Redesigning a Minibinder Against a Lokiarchaeal DUF2889 Domain-Containing Protein

The target is a DUF2889 domain-containing protein from Candidatus Lokiarchaeota archaeon.

Target sequence: MSEDTLSFNRNKFVGIEKKDEETYLVYGTIEDNLYAHEIQFEFDLNEMKITTIKGHMRRFTTPLCPPAANFLQNAVGLKLGPGYTSKVKREIARPGCRHFGNLLNECLDSIIPSILVSKWREMKEDNPEITRKEFLNEISIDYPIFKQYCVLLSDESPLRE

Starting binder sequence, 87 residues: GPTEEALKEIIDEMKKLFQQKGVSLEDFIDFYSEFYDFLEKYLPMSDEAYDIILENLISLYDESKDENAKAYIIELINLLLNFRMLQ

In silico complex, binder last:
Amino acid sequence: MSEDTLSFNRNKFVGIEKKDEETYLVYGTIEDNLYAHEIQFEFDLNEMKITTIKGHMRRFTTPLCPPAANFLQNAVGLKLGPGYTSKVKREIARPGCRHFGNLLNECLDSIIPSILVSKWREMKEDNPEITRKEFLNEISIDYPIFKQYCVLLSDESPLRE
Amino acid sequence: GPTEEALKEIIDEMKKLFQQKGVSLEDFIDFYSEFYDFLEKYLPMSDEAYDIILENLISLYDESKDENAKAYIIELINLLLNFRMLQ
Repeated sequence: MSEDTLSFNRNKFVGIEKKDEETYLVYGTIEDNLYAHEIQFEFDLNEMKITTIKGHMRRFTTPLCPPAANFLQNAVGLKLGPGYTSKVKREIARPGCRHFGNLLNECLDSIIPSILVSKWREMKEDNPEITRKEFLNEISIDYPIFKQYCVLLSDESPLRE
Repeated sequence: GPTEEALKEIIDEMKKLFQQKGVSLEDFIDFYSEFYDFLEKYLPMSDEAYDIILENLISLYDESKDENAKAYIIELINLLLNFRMLQ
């Protein structure tokens, strides 16, 4: 018997690409010693919601896993707003697969940063002199949802001054 | 393990993807699926086969000037190393 030092590795990957002015394509993978899952969804930037989603279980530990992928359809129409993490846990993770729920939340957590990166590039191109403070202030006005995401964008942020 | 032809073929497809000027997420998703299927199909693989694939991924990473491509290549390296660890 070999003397293995037990290690556990879990890798999550999220890729996001703008398909058009109103839609992100989002792809996520989770892989560890036991599981390998993928999700792919489209996200509408106007309503800030998932419009389509599909999942793929490549490795799983029990025969109960394949039907659990069907619970991903409960994510269609889910809006990125207060309590989305808990809603994913209740409607995807608990009734279906915890790993799909964890992966979906990782993907959703990445959407606001992706929008910020895109808007920063746009505003910097239009105004190369724009400061980070000016950017954050303008983005918090144009996109109130970001105030819920980051304390630096909240009404109480020192950057508001 | 893969034949020499199958190994050459997946490496040629990898190069075709990552040597272009920009790598779209859709093209990466398609290749990720093909690469995963390749790794799964040819288990167990020799250390030599793993090393050949890894060396090509590292070379493509070093050559790339596209930050998206670099991130995608790192994910393929992570996938490869996880397969190697688990076999």

Every structure and every outcome described here was computed, not measured; no binder was made or tested in the laboratory.

1. The first candidate combined three mutations on binder helix 2: Glu26→Ser, Tyr36→Phe and Glu40→Leu. Its predicted affinity was far lower, so the starting design remained the baseline. There, binder Glu26 lay against target Leu25, Tyr36 rested on target Ala36 and Arg58, and Glu40 only just reached Arg58. The model found no dependable pose for the triple mutant, so its new contacts cannot be read, and the loss cannot be assigned to any one of the three.

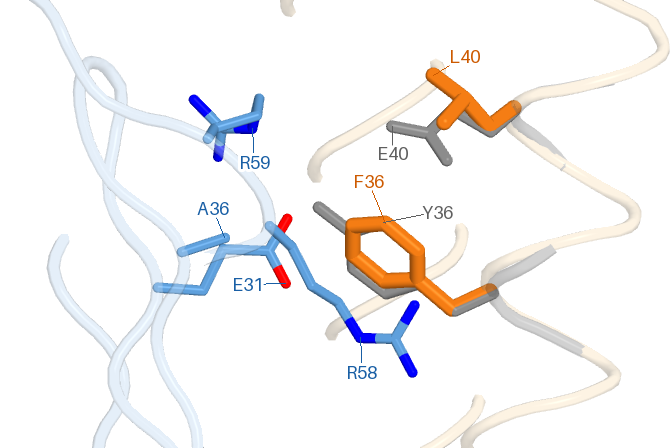
Tyr36→Phe and Glu40→Leu laid onto the earlier pose, near target Glu31, Ala36, Arg58 and Arg59; the old side chains are gray, the new ones orange and the target's residues blue. Each close-up shows one of several predicted models, with close polar atoms joined by dashes; the text follows the consensus of the predictions, so the two can differ.

2. The next candidate carried one mutation, Tyr32→Lys, in the middle of helix 2. It was predicted to be tolerated, with affinity about the same, and the baseline did not change. Binder Tyr32 had covered target Thr29 and Glu38. Lys32 gave up both and instead touched and hydrogen-bonded target Tyr27, while binder Tyr36 gained a hydrogen bond to Arg59. These gains may have offset the lost contacts. Although lysine is positively charged, the model showed no salt bridge to the nearby target acids.

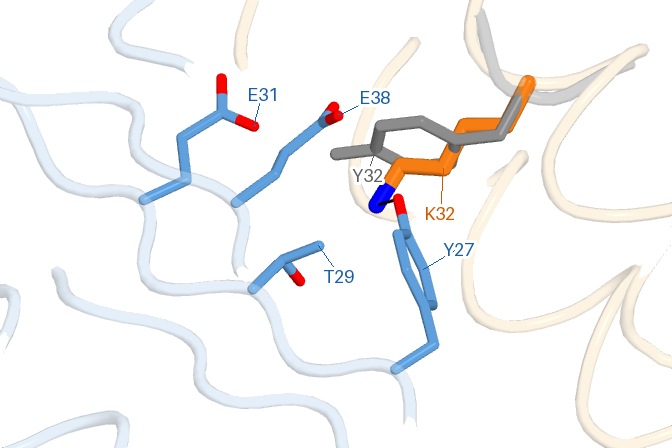
Tyr32→Lys, with target Tyr27, Thr29, Glu31 and Glu38.

3. Ile29→Met on helix 2 was then paired with Asn82→Tyr on helix 4. The pair was predicted to bind worse, and the baseline stayed in place. Met29 kept the contacts of Ile29 with target Tyr27 and Gln40. Tyr82 lost the hydrogen bond Asn82 had made to target Glu31, but still touched Glu31, reached Asn9 and Asn11, and hydrogen-bonded the backbone of Asn11. More contact thus came with a poorer prediction, which the contacts do not explain, and the two mutations cannot be separated here.

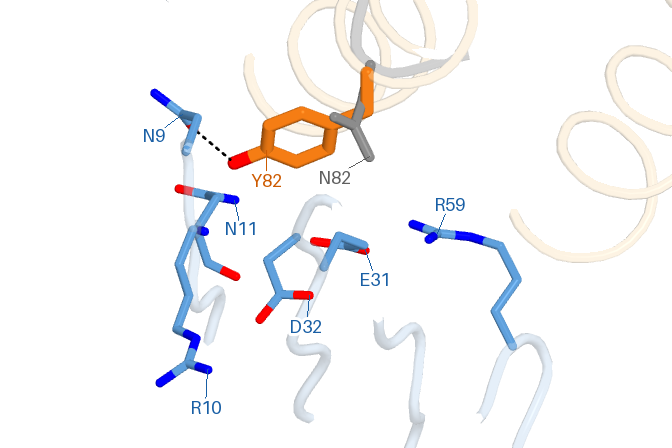
Asn82→Tyr, with target Asn9, Arg10, Asn11, Glu31, Asp32 and Arg59.

4. Phe28→Ile, on helix 2, was tried alone. Predicted affinity was lower, and the baseline was retained. Phe28 had lain against target Phe13; Ile28 lost that contact and only grazed Tyr27. Binder Glu26 also lost its contact with Leu25, and Glu75 its hydrogen bond to Thr29, despite new hydrogen bonds from Tyr36 to Arg59 and Asn82 to Asn9. A likely reason is that isoleucine, smaller and not aromatic, was a poorer partner for the target's phenylalanine.

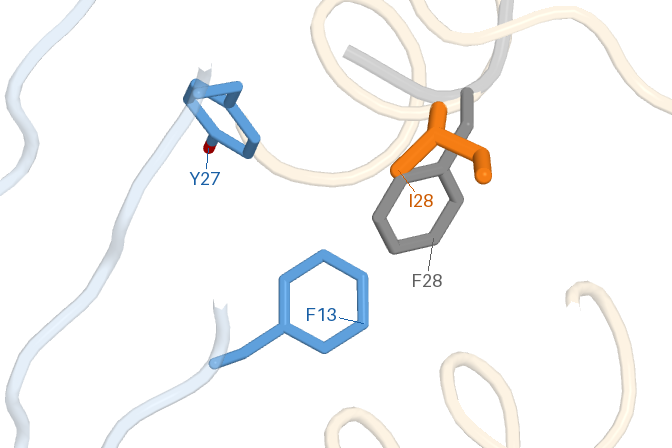
Phe28→Ile, with target Phe13 and Tyr27.

5. Three mutations came together in the following candidate: Ser24→Arg in the loop before helix 2, and Met85→Gln and Leu86→Ile near the end of helix 4. The set was predicted to be advantageous, and all three were carried into a new baseline. Ser24 had scarcely met target Glu17, whereas Arg24 formed a salt bridge with it. Gln85 gained a hydrogen bond to Asn9, and Ile86 kept Leu86's contact with Asn33 while adding Arg59. Opposite charges at Arg24 and Glu17 may have helped, but the trial does not show which mutation mattered.

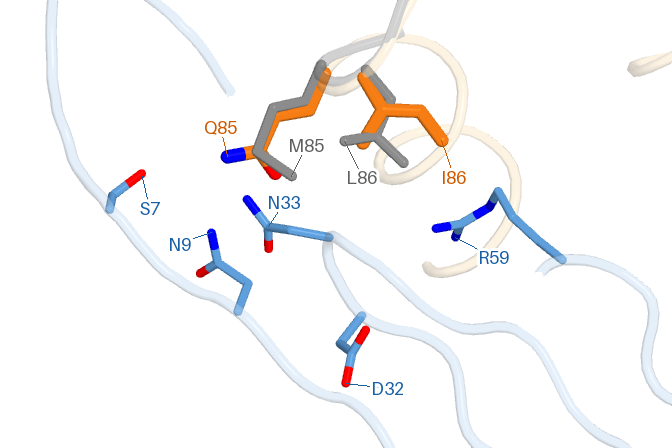
Met85→Gln and Leu86→Ile, with target Ser7, Asn9, Asp32, Asn33 and Arg59.

6. The sixth candidate joined Ile29→Asp and Glu40→Leu on helix 2 with Glu75→Arg on helix 4. It was predicted to be severely damaging, and the baseline held. Ile29 had rested on target Tyr27 and Gln40. Glu75 had touched Phe13 and hydrogen-bonded Thr29, though its negative charge sat close to that of Glu31. No reliable pose emerged for the candidate. Placing a charge at the largely nonpolar position 29 is a plausible cause, but the trial does not isolate it.

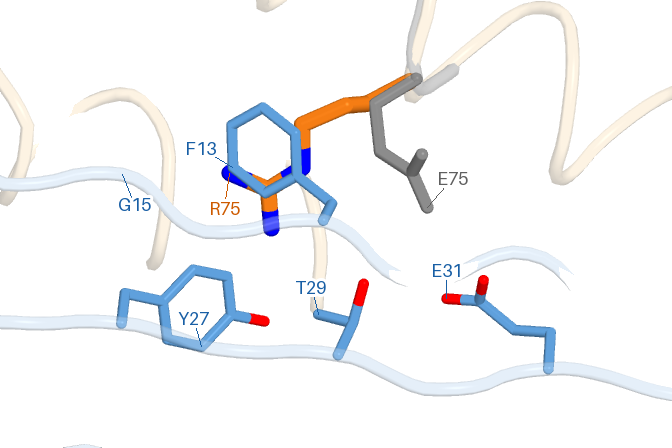
Glu75→Arg laid onto the earlier pose, with target Phe13, Gly15, Tyr27, Thr29 and Glu31.

7. Position 32 was revisited with Tyr32→Arg alone. This candidate was predicted to bind better and became the new baseline. In the previous one, Tyr32 had touched target Thr29 and Glu38 and hydrogen-bonded Glu31. Arg32 formed salt bridges with both Glu31 and Glu38, kept Thr29, and added contact and a hydrogen bond with Tyr27. The costs were a position near the like-charged Arg58 and the loss of Phe28's contact with Tyr27. The two salt bridges, which Lys32 had not shown, probably account for the gain.

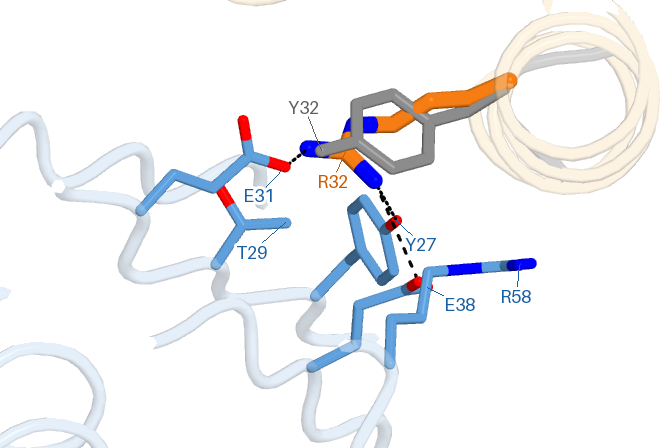
Tyr32→Arg, with target Tyr27, Thr29, Glu31, Glu38 and Arg58.

8. Ile86→Leu, on helix 4, restored the starting residue at that position. Predicted affinity was essentially unchanged, so Ile86 stayed in the baseline. Leu86 kept the contact with target Asn33 but lost the one with Arg59. Both side chains are nonpolar and of similar size, which may be why the exchange mattered so little.

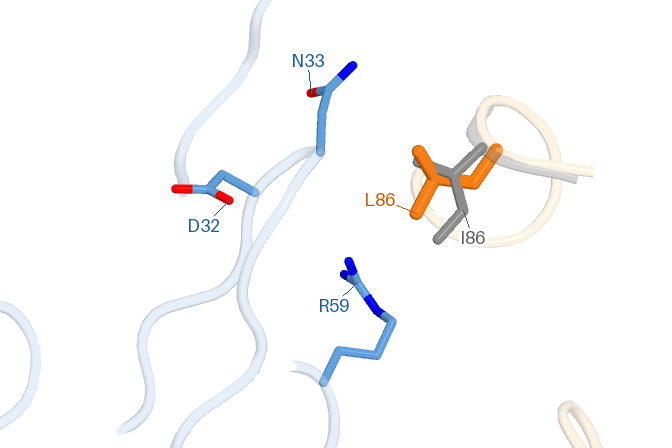
Ile86→Leu, with target Asp32, Asn33 and Arg59.

9. Phe28→Ile returned alongside Arg32→Ile, both on helix 2, and Leu79→Tyr on helix 4. Together they were predicted to bind far worse, and none was kept. The baseline's Phe28 lay on target Phe13, Arg32 bridged Glu31 and Glu38, and Leu79 made only slight contact with Glu31. The model gave no trustworthy pose for the candidate. Replacing Arg32 with an uncharged residue would remove its salt bridges, a probable part of the loss, but the three effects remain mixed.

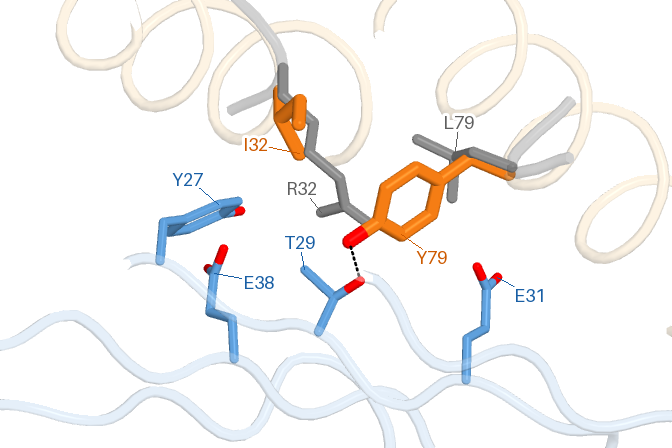
Arg32→Ile and Leu79→Tyr, with target Tyr27, Thr29, Glu31 and Glu38.

10. Ala71→Val, at the start of the helix 4 contact region, was tested by itself. It was predicted to be neutral, and the baseline kept Ala71. Both the alanine and the valine made only marginal contact with target Phe13. The slightly larger nonpolar side chain brought no new contact, in keeping with the flat result.

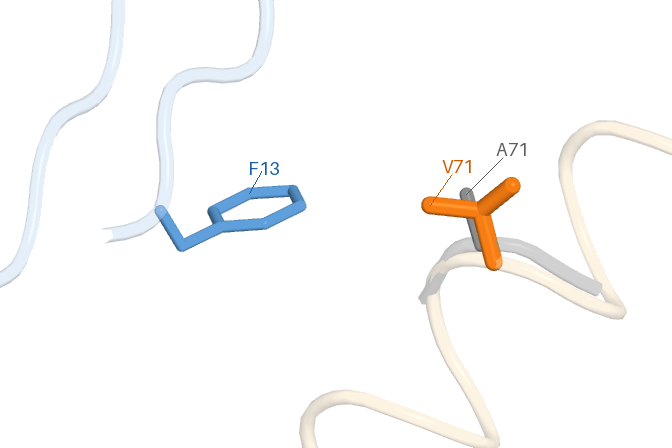
Ala71→Val, with target Phe13.

11. Leu25→Tyr, at the beginning of helix 2, was also a single mutation. It was predicted to be highly damaging, and the baseline was unchanged. Leu25 sat among target Gly15, Ile16, Glu17, Leu25 and Tyr27, while its backbone hydrogen-bonded Glu17. With Tyr25, the model no longer gave a confident arrangement. Tyrosine is larger and more polar than leucine, so it may not have suited this crowded site.

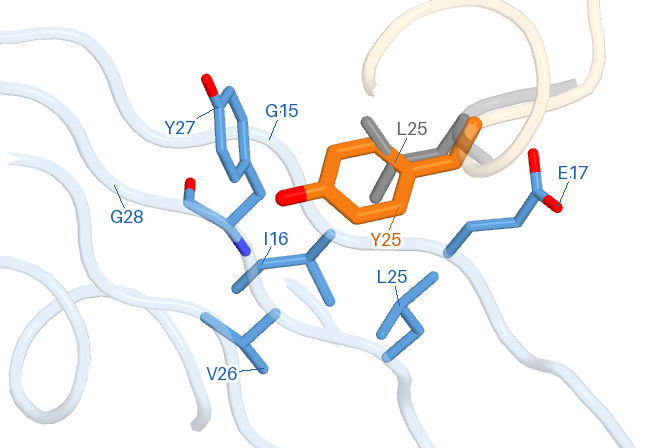
Leu25→Tyr laid onto the earlier pose, with target Gly15, Ile16, Glu17, Leu25, Val26, Tyr27 and Gly28.

12. Two helix 4 mutations were combined next: Glu75→Ala and Asn78→Lys. Predicted affinity was higher, and both entered a new baseline. Ala75 gave up Glu75's hydrogen bond to target Thr29 but kept contact with Phe13, and it removed a negative charge from beside Glu31. Lys78 settled against Asn11, which Asn78 had hardly met. Elsewhere, Phe28 regained Tyr27, Leu79 met Glu31, and Asn82 hydrogen-bonded Arg59, although Tyr36 lost its own bond to Arg59. Relief of the repulsion near Glu31 may have contributed, but the pair was not separated.

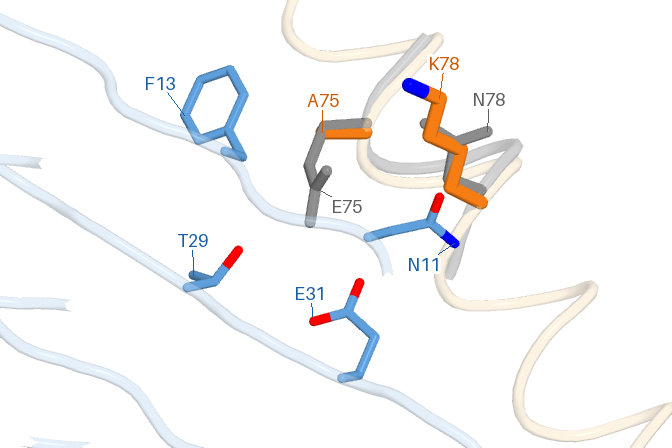
Glu75→Ala and Asn78→Lys, with target Asn11, Phe13, Thr29 and Glu31.

13. Ile86→Leu was repeated on this newer baseline. Again it was predicted to make little difference, and Ile86 remained. As before, Leu86 held on to target Asn33 and lost Arg59. The repeat suggests that contact between Ile86 and Arg59 adds little to predicted affinity.

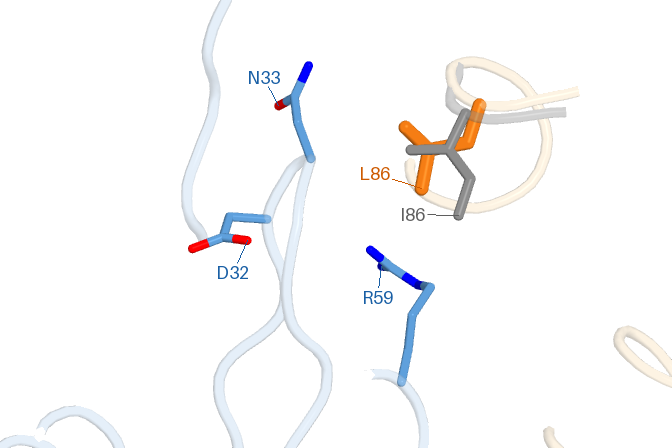
Ile86→Leu on the later baseline, with target Asp32, Asn33 and Arg59.

14. Glu40→Asp shortened an acidic side chain on helix 2. The candidate was predicted to be about equal to the baseline, which kept Glu40. Glu40 had made only a faint contact with target Arg58, and Asp40 made no steady one. With so little contact to lose, a small effect is unsurprising.

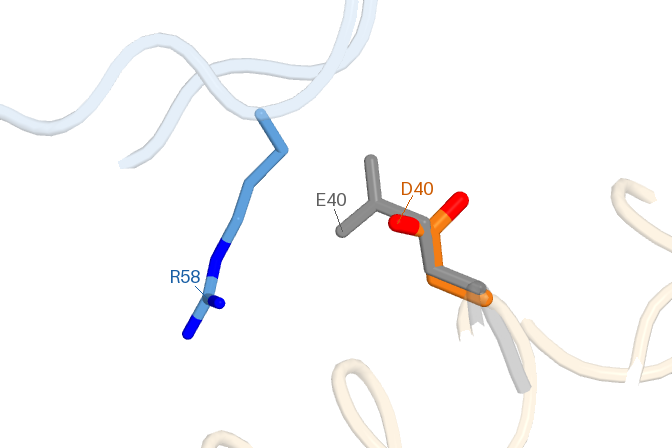
Glu40→Asp, with target Arg58.

15. Ile29→Gln put a polar side chain at position 29 of helix 2. On its own, this mutation was predicted to bind far worse, and the baseline stood. Gln29 still touched target Tyr27, and it exchanged Ile29's contact with Gln40 for a hydrogen bond to the same residue. That new bond evidently did not compensate in the prediction; the cost of burying a polar group in place of a nonpolar one is a likely reason.

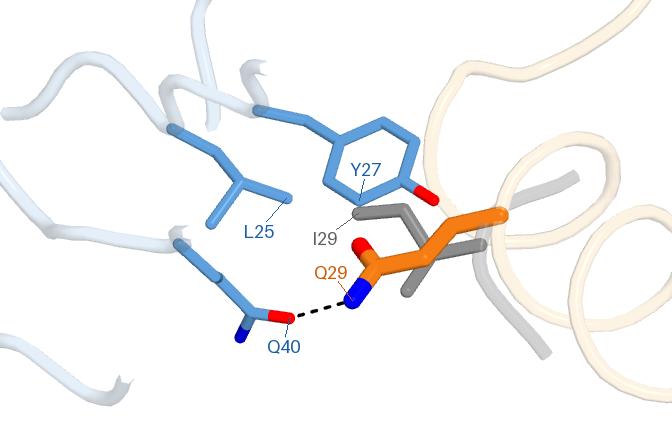
Ile29→Gln, with target Leu25, Tyr27 and Gln40.

16. Ala75→Ile enlarged the nonpolar side chain at position 75 of helix 4. Predicted affinity was lower, so Ala75 was retained. Ile75 still met target Phe13, but Phe28 lost Tyr27, Asn82 lost its hydrogen bond to the backbone of Asp32, and Arg32 again lay near Arg58. The extra bulk may have disturbed these neighboring contacts.

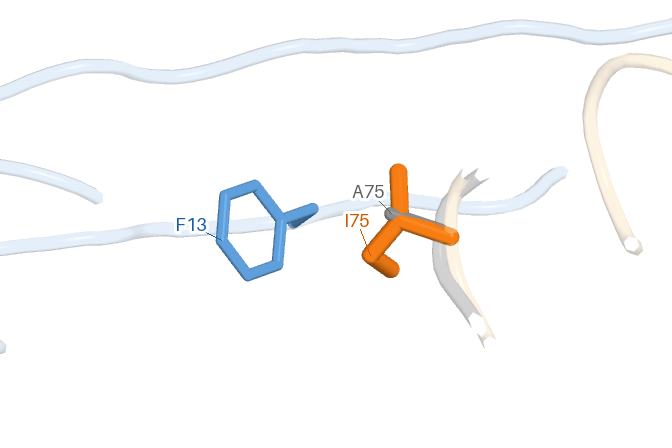
Ala75→Ile, with target Phe13.

17. Asn82→Tyr was finally examined alone, on helix 4. It was predicted to be damaging, and Asn82 stayed. Tyr82 kept Asn82's contact with target Glu31 and its hydrogen bonds to Arg59 and the backbone of Asp32. It also touched Asp32 and Ala36 and hydrogen-bonded the backbone of Tyr35. Against these gains, Lys78 lost Asn11 and Arg32 again approached Arg58. The contacts do not clearly explain the lower prediction.

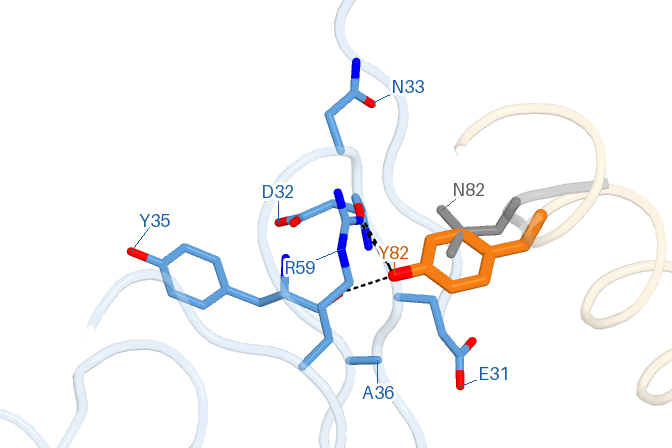
Asn82→Tyr, with target Glu31, Asp32, Asn33, Tyr35, Ala36 and Arg59.

The best design overall was the candidate from trial 12, with predicted affinity far higher than the start. It carries Ser24→Arg, Tyr32→Arg, Glu75→Ala, Asn78→Lys, Met85→Gln and Leu86→Ile.

Final binder sequence: GPTEEALKEIIDEMKKLFQQKGVRLEDFIDFRSEFYDFLEKYLPMSDEAYDIILENLISLYDESKDENAKAYIIALIKLLLNFRQIQ

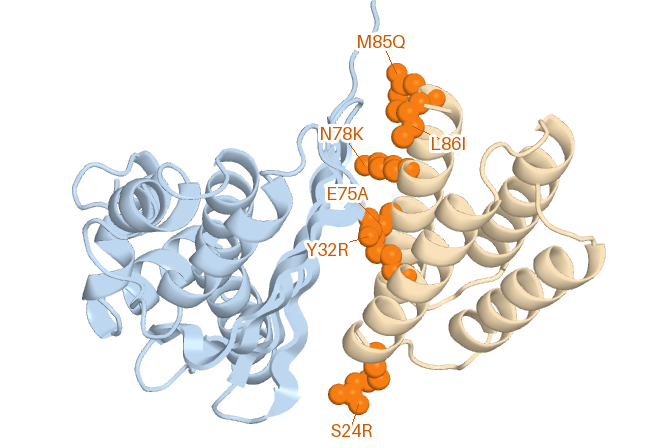
The whole final complex, with the target in pale blue, the binder in pale orange and the side chains that differ from the start as orange spheres.

What this target wants from a binder

The predictions favor a nonpolar core on helix 2 with charged residues around it. Position 25 calls for leucine, set among target Gly15, Ile16, Glu17, Leu25 and Tyr27; tyrosine there was predicted to be very costly. Position 29 favors isoleucine against Tyr27 and Gln40. Glutamine failed there alone, aspartate failed only in company, and methionine was never tested by itself. Position 28 favors phenylalanine, facing target Phe13, over isoleucine.

The target's acidic residues reward positive charge, but placement matters. Arginine at position 32, bridging Glu31 and Glu38, was predicted to help, whereas lysine was merely tolerated. Arg24 opposite Glu17 and Lys78 beside Asn11 belong to favorable combinations, so their separate value is unproven.

On helix 4, position 75 favors a small nonpolar side chain against Phe13: alanine came with a gain, and isoleucine was worse. Arginine there was tried only within a failed combination. Position 82 favors asparagine over tyrosine, even though tyrosine made more contacts. Position 86 accepts isoleucine or leucine, and positions 40 and 71 tolerated the small changes tried alone. Tyr72 against Phe13, and Ser33 and Asp37 against Arg58, also belong to the final interface, but they were never varied.

The main things to avoid are polar replacements at position 29, extra bulk at positions 25, 75 and 82, and the assumption that more contacts mean a better predicted binder.